# Designing a minibinder against RelA

The target is the bifunctional (p)ppGpp synthase/hydrolase RelA from Gammaproteobacteria.

Target sequence: MNSLEQRAKAFATQVHQNANQLRKYTNAPYIVHPAAVAELVRSVPHSPEMIAAAWLHDTVEDTQVTLDDIAQRFGTVVCRLCRNAD

Starting binder sequence: SKFAKKIKKLFKKLEKGKDPKKAFVKFGKKEAEEMEGKPIEDMTEKEALNFLAKQMAKENPKFLEKFIKFLMKYAQ

Every structure and binding outcome described here comes from computation rather than experiment.

## Around the target's P45 loop

Once L64H is in place, the binder is predicted to bind more tightly than the starting design. Leucine 64, on binder helix 4, rests against target M50. Histidine keeps that contact and adds a hydrogen bond to the backbone of target P45. A leucine side chain cannot make this bond, which probably contributes to the gain. This mutant becomes the baseline, the best design so far and the one on which the next replacement is made.

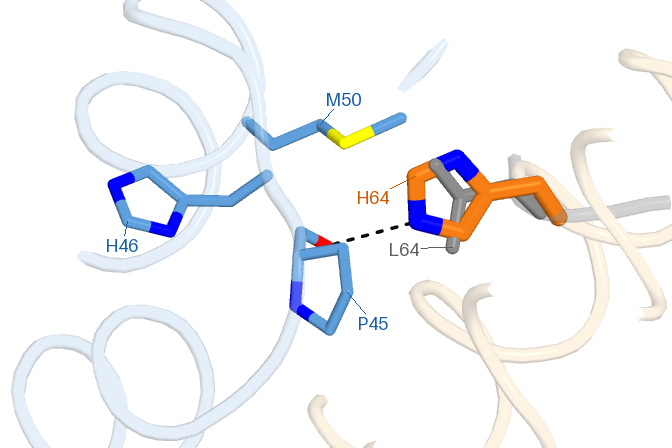
L64H beside target P45, H46 and M50, with the old side chain gray, the new one orange and target residues blue. Dashes in these pictures mark polar contacts in a single prediction; only those that persist from model to model count as bonds in the text.

H64K, set against the baseline, is predicted to be weaker. Lysine preserves the bond to target P45 and the contact with M50, but binder N50, A53 and I68 lose interactions with target S43, P45 and V41, respectively. The hydrogen bond alone seems insufficient, and a compact ring may fit here better than a long, charged chain. H64 stays.

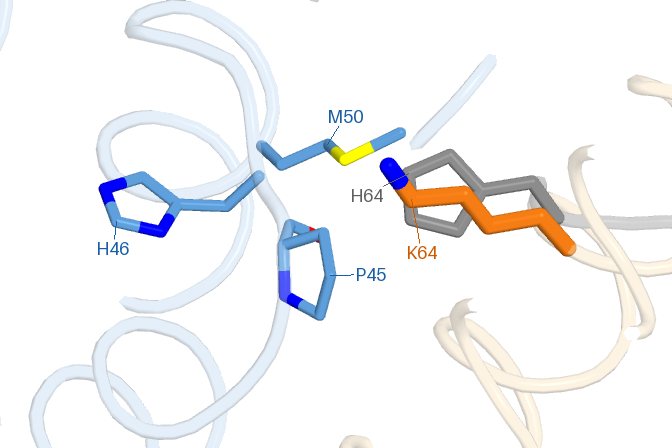
H64K beside target P45, H46 and M50.

The predicted affinity with A57L exceeds that of the baseline. Alanine 57, on binder helix 3, has no steady target contact, whereas leucine just reaches target P45. Binder A53 also gains target V44, while binder N50 stops leaning on P45. Leucine's own contact is so light that the benefit may lie in how the helix settles against the loop. A57L is carried forward.

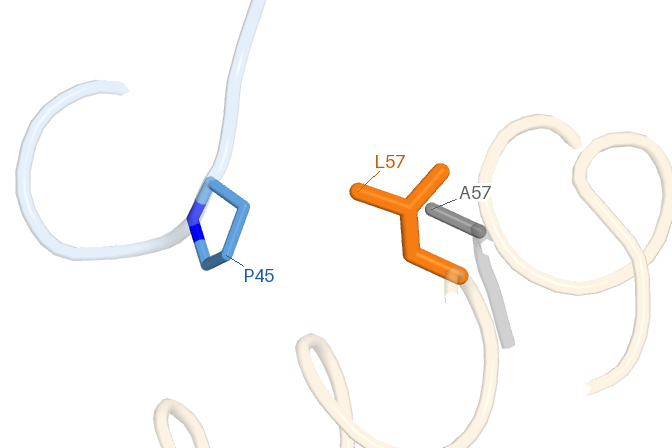
A57L near target P45.

## The binder's C-terminal end

Modelled binding strength for Q76I is about level with the baseline. The binder's terminal glutamine only grazes target Y30 and V32, and isoleucine brushes target H33 instead. Neither appears to bury enough surface to matter, and Q76 is retained.

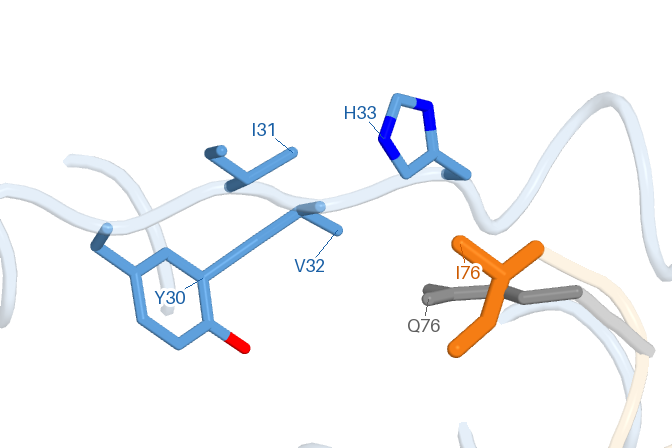
Q76I near target Y30, I31, V32 and H33.

M72I, placed in the baseline, is predicted to favor binding. Both side chains extend from binder helix 4 onto target V37, A53, A54 and H57. A backbone hydrogen bond to H57 disappears, as does the contact between binder I68 and target V41, so the contacts do not explain the gain. Perhaps the less flexible isoleucine gives up less freedom on entering this largely nonpolar patch. M72I joins the baseline.

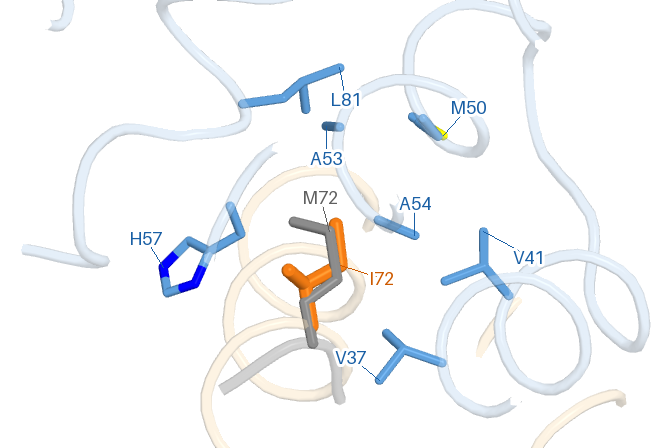
M72I among target V37, A53, A54, H57 and their neighbors.

## Facing target V41 to P45 and R80 to A85

With A53L and K54W introduced together, the binder is expected to bind far more loosely. On binder helix 3, A53 lies against target V44 and P45, and K54 against P45. The mutant cannot be placed reliably on the target, so its contacts are unknown. The added bulk may crowd the loop, though either replacement could be responsible. Both are dropped.

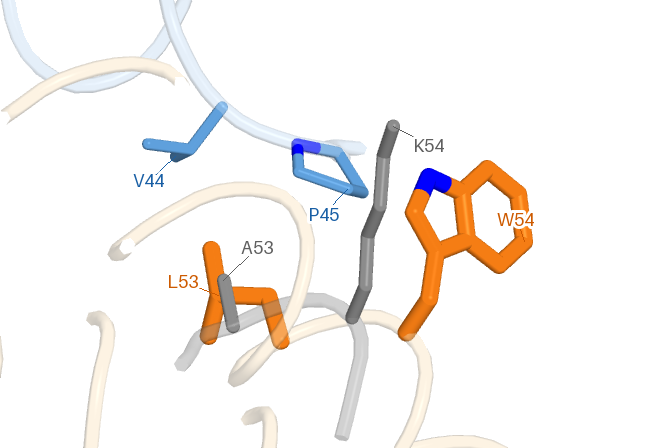
A53L and K54W beside target V44 and P45.

I68V and the baseline come out roughly equivalent in predicted binding. Isoleucine 68, on binder helix 4, touches target M50. Valine keeps that contact, and both it and binder I72 now meet target V41. The site seems to accept either branched, nonpolar side chain, and I68 remains.

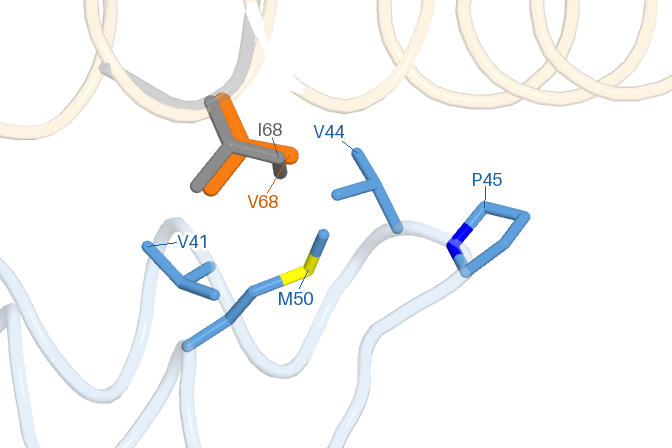
I68V among target V41, V44, P45 and M50.

The computed affinity with K69Y trails that of the baseline. Lysine 69, on binder helix 4, hydrogen-bonds to the backbone of target R80 and R83 and lies along L81 and A85. Tyrosine trades all of this for packing and a hydrogen bond with target N84, while binder F67 gains target V44. The rigid ring may be unable to follow the surface as a flexible chain does. K69 is kept.

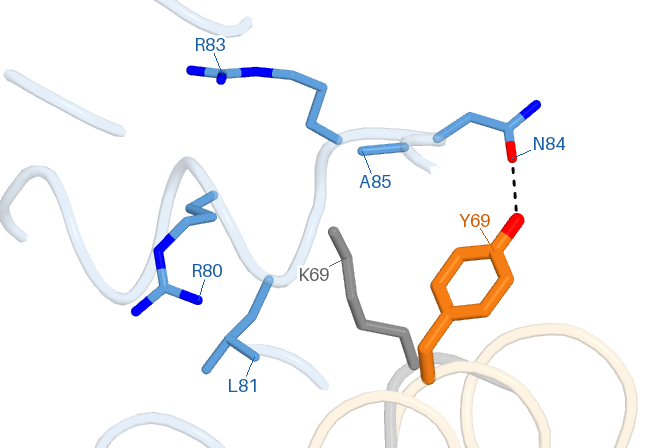
K69Y beside target R80, L81, R83, N84 and A85.

## A binder loop, then helices 3 and 4

Predicted binding strength for K18G is close to the baseline's. This binder loop position makes no lasting target contact as lysine or glycine, which probably explains why losing the charge matters little. The replacement is not kept.

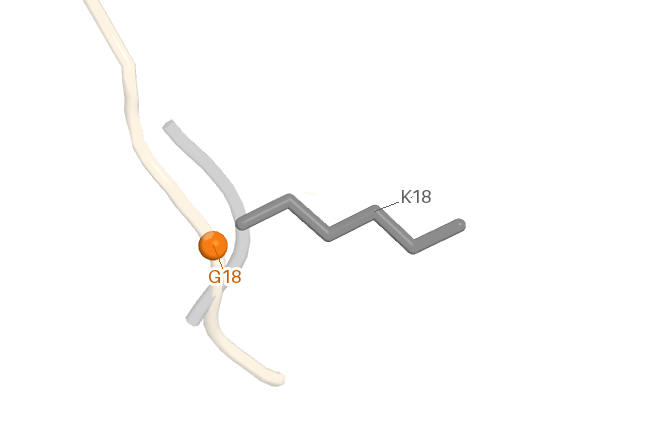
K18G, with no target residue close enough to draw.

N50L appears inconsequential for modelled binding. Asparagine 50, on binder helix 3, hydrogen-bonds to the backbone of target S43 and rests on V44. Leucine only skims target S43, V44 and P45, and P45 gains packing from binder H64 while losing it from binder A53. These shifts may cancel, or the hydrogen bond may be worth little. N50 stays.

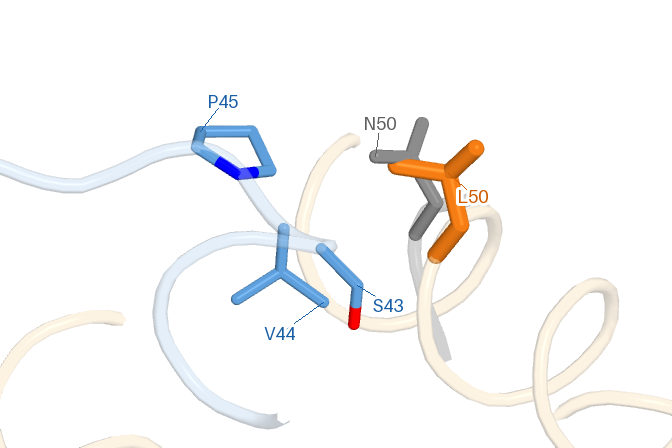
N50L beside target S43, V44 and P45.

Once A53E and K66R are both made, the binder is predicted to hold the target far more loosely. Binder A53 sits against target V44 and P45, whereas K66, on binder helix 4, has no steady partner. No reliable complex emerges for the mutant. A charged glutamate pressed against nonpolar residues is a plausible cause, but its effect is not separated from that of K66R. Neither is kept.

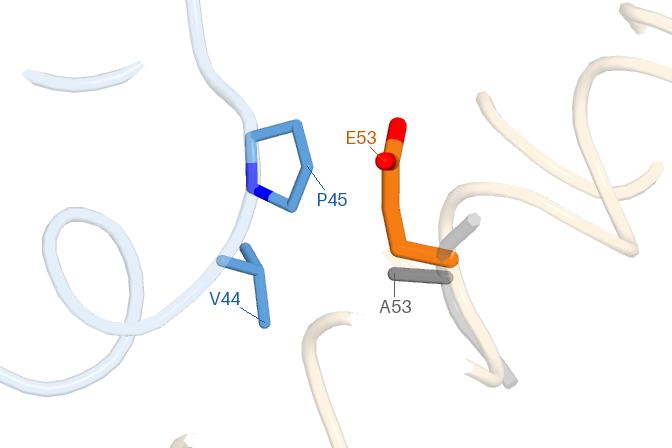
A53E beside target V44 and P45.

K69L, compared with the baseline, is computed to be about equivalent. Leucine gives up lysine's bonds to the backbone of target R80 and R83, but still covers L81 and A85 and adds N84. Since tyrosine lost L81 and A85 and fared worse, packing there may matter more than those hydrogen bonds. The baseline keeps K69.

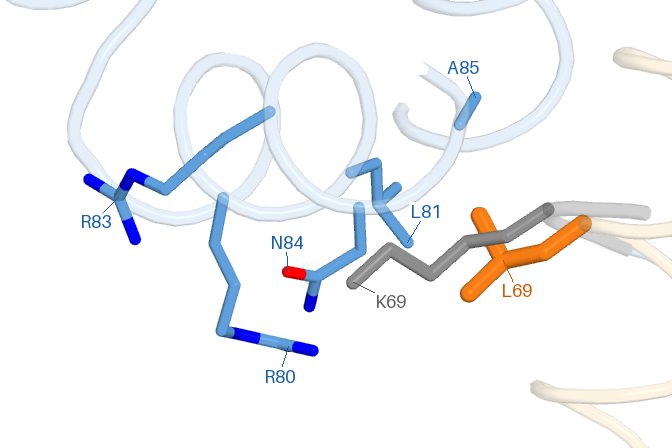
K69L beside target R80, L81, R83, N84 and A85.

The predicted affinity with H64L falls below the baseline's. Restoring the original leucine gives contacts with target P45 and M50, and binder I68 regains target V41, but the hydrogen bond to the P45 backbone is gone. This supports the idea that histidine's polar group is useful here, and H64 is retained.

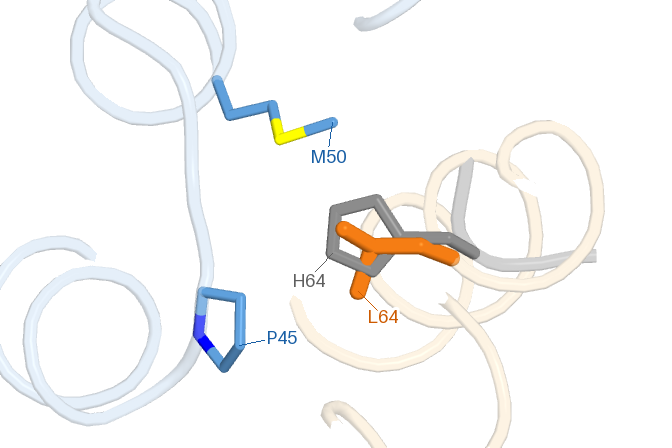
H64L beside target P45 and M50.

## Binder helix 2 and the surface around target P45

Modelled binding strength for E31L with A53G is higher than for the baseline. Position 31, on binder helix 2, has no steady target contact before or after. At binder position 53, alanine's packing against target V44 and P45 gives way to glycine's light touch on P45, while binder K46 gains target S43 and binder F67 gains V44. Removing the methyl group may let the helices settle closer, although a contribution from E31L cannot be excluded. Both enter the baseline.

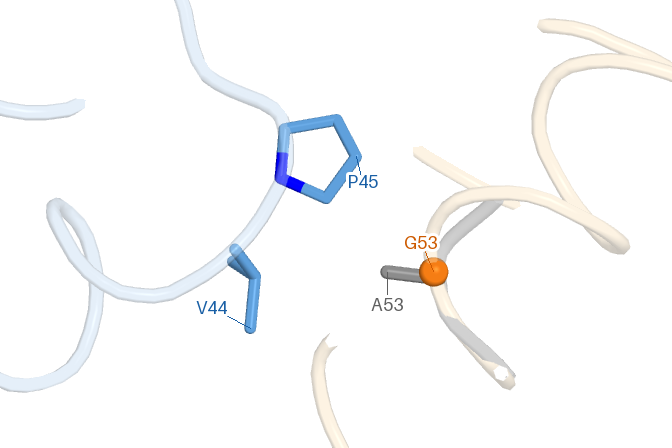
A53G beside target V44 and P45.

H64F, placed in this baseline, is predicted to be unfavorable to binding. Phenylalanine covers target P45 and M50 as histidine does, and binder K66 picks up target A85, but the new ring cannot hydrogen-bond to the P45 backbone. An aromatic shape alone seems insufficient, and H64 stays.

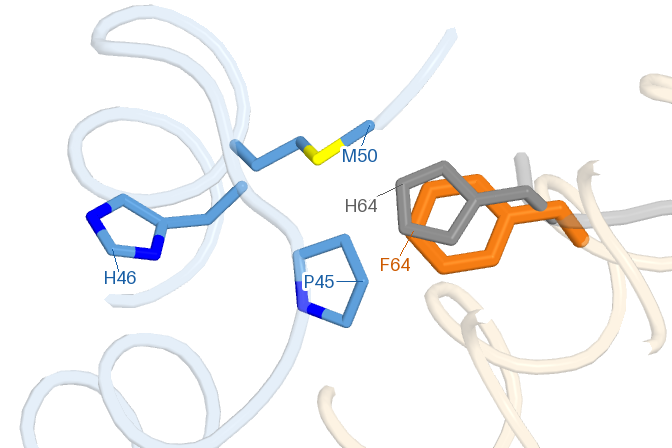
H64F beside target P45, H46 and M50.

With G53S and L57Q in place on helix 3, the binder is expected to bind more loosely. Serine presses on target V44 and P45, glutamine grazes P45 much as leucine did, and binder E65 gains packing against target R80. Added contact is no guarantee of improvement: serine may hold the helix away, or glutamine may suit the nonpolar proline less well. The effects cannot be separated, and both replacements are dropped.

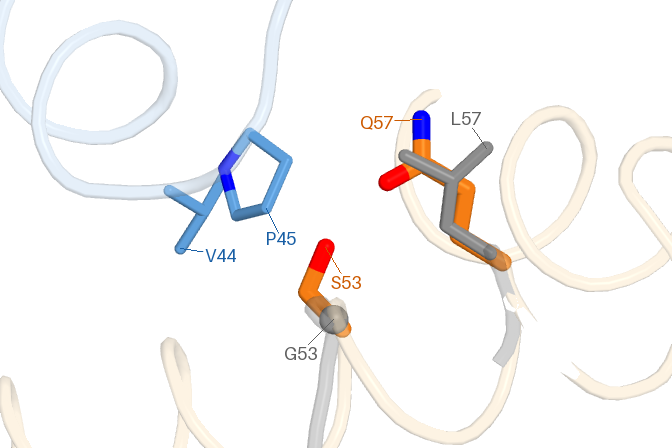
G53S and L57Q beside target V44 and P45.

I68V, tried against the current baseline, is again roughly equivalent in predicted binding. Valine keeps target M50 and adds V41, while binder L71 and I72 gain target V44 and V41, respectively. Binder N50 loses its bond to the backbone of target S43. The rearrangement brings no clear net benefit, so I68 remains.

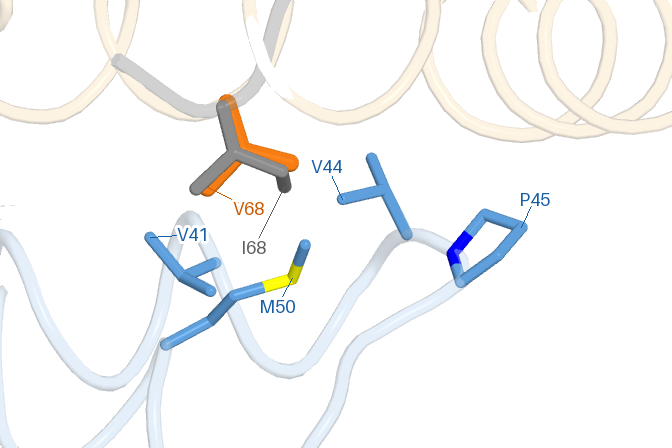
I68V among target V41, V44, P45 and M50.

The computed affinity with E36L about equals the baseline's. Neither glutamate nor leucine at this site on binder helix 2 steadily touches the target, and a new contact between binder K73 and target N84 makes no evident difference. E36 is retained.

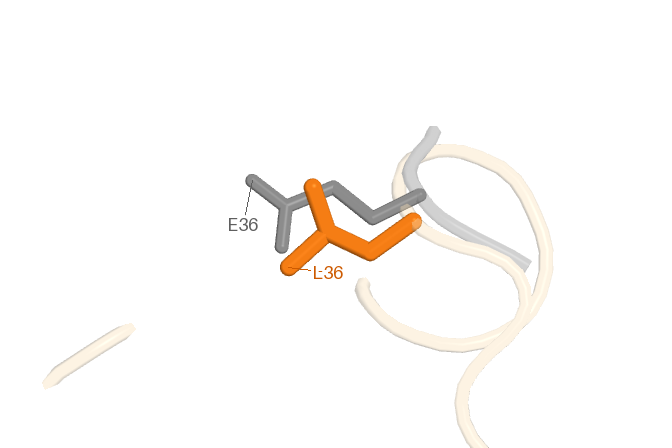
E36L, with no target residue close enough to draw.

## What this target wants from a binder

The best design carries E31L, A53G, A57L, L64H and M72I. Its interface is modelled with confidence, and it is predicted to bind far better than the start.

Final binder sequence: SKFAKKIKKLFKKLEKGKDPKKAFVKFGKKLAEEMEGKPIEDMTEKEALNFLGKQMLKENPKFHEKFIKFLIKYAQ

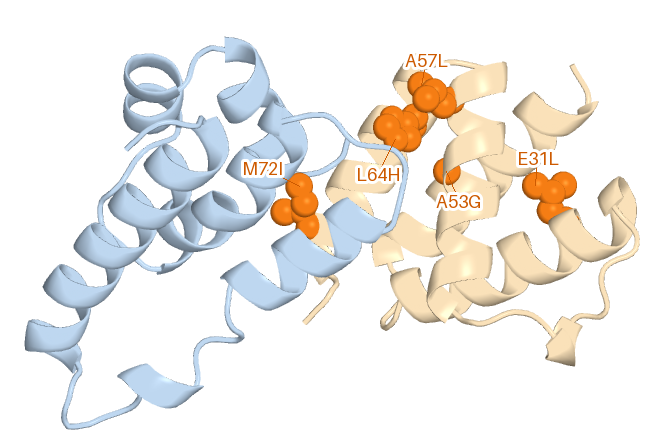
The final complex, with the target pale blue, the binder pale orange and side chains that differ from the start as orange spheres.

The predictions favor an interface carried mainly by binder helix 4. Position 64 does best with histidine, which combines compact packing on target P45 and M50 with a hydrogen bond to the P45 backbone. Position 72 prefers isoleucine to methionine against target V37, A53, A54 and H57. Position 68 accepts isoleucine or valine, and position 69 accepts lysine or leucine lying along target L81 and A85. Binder E65 forms a salt bridge with target R80, and binder F67, L71 and K73 add further contacts, though none of these is varied.

On binder helix 3, facing the target's P45 loop, the predictions favor leucine at 57 and apparently a very small residue at 53, with the caution that 53 is never changed alone. They argue against leucine, phenylalanine or lysine at 64, against tyrosine at 69, and most strongly against the paired replacements that put bulk or charge at 53.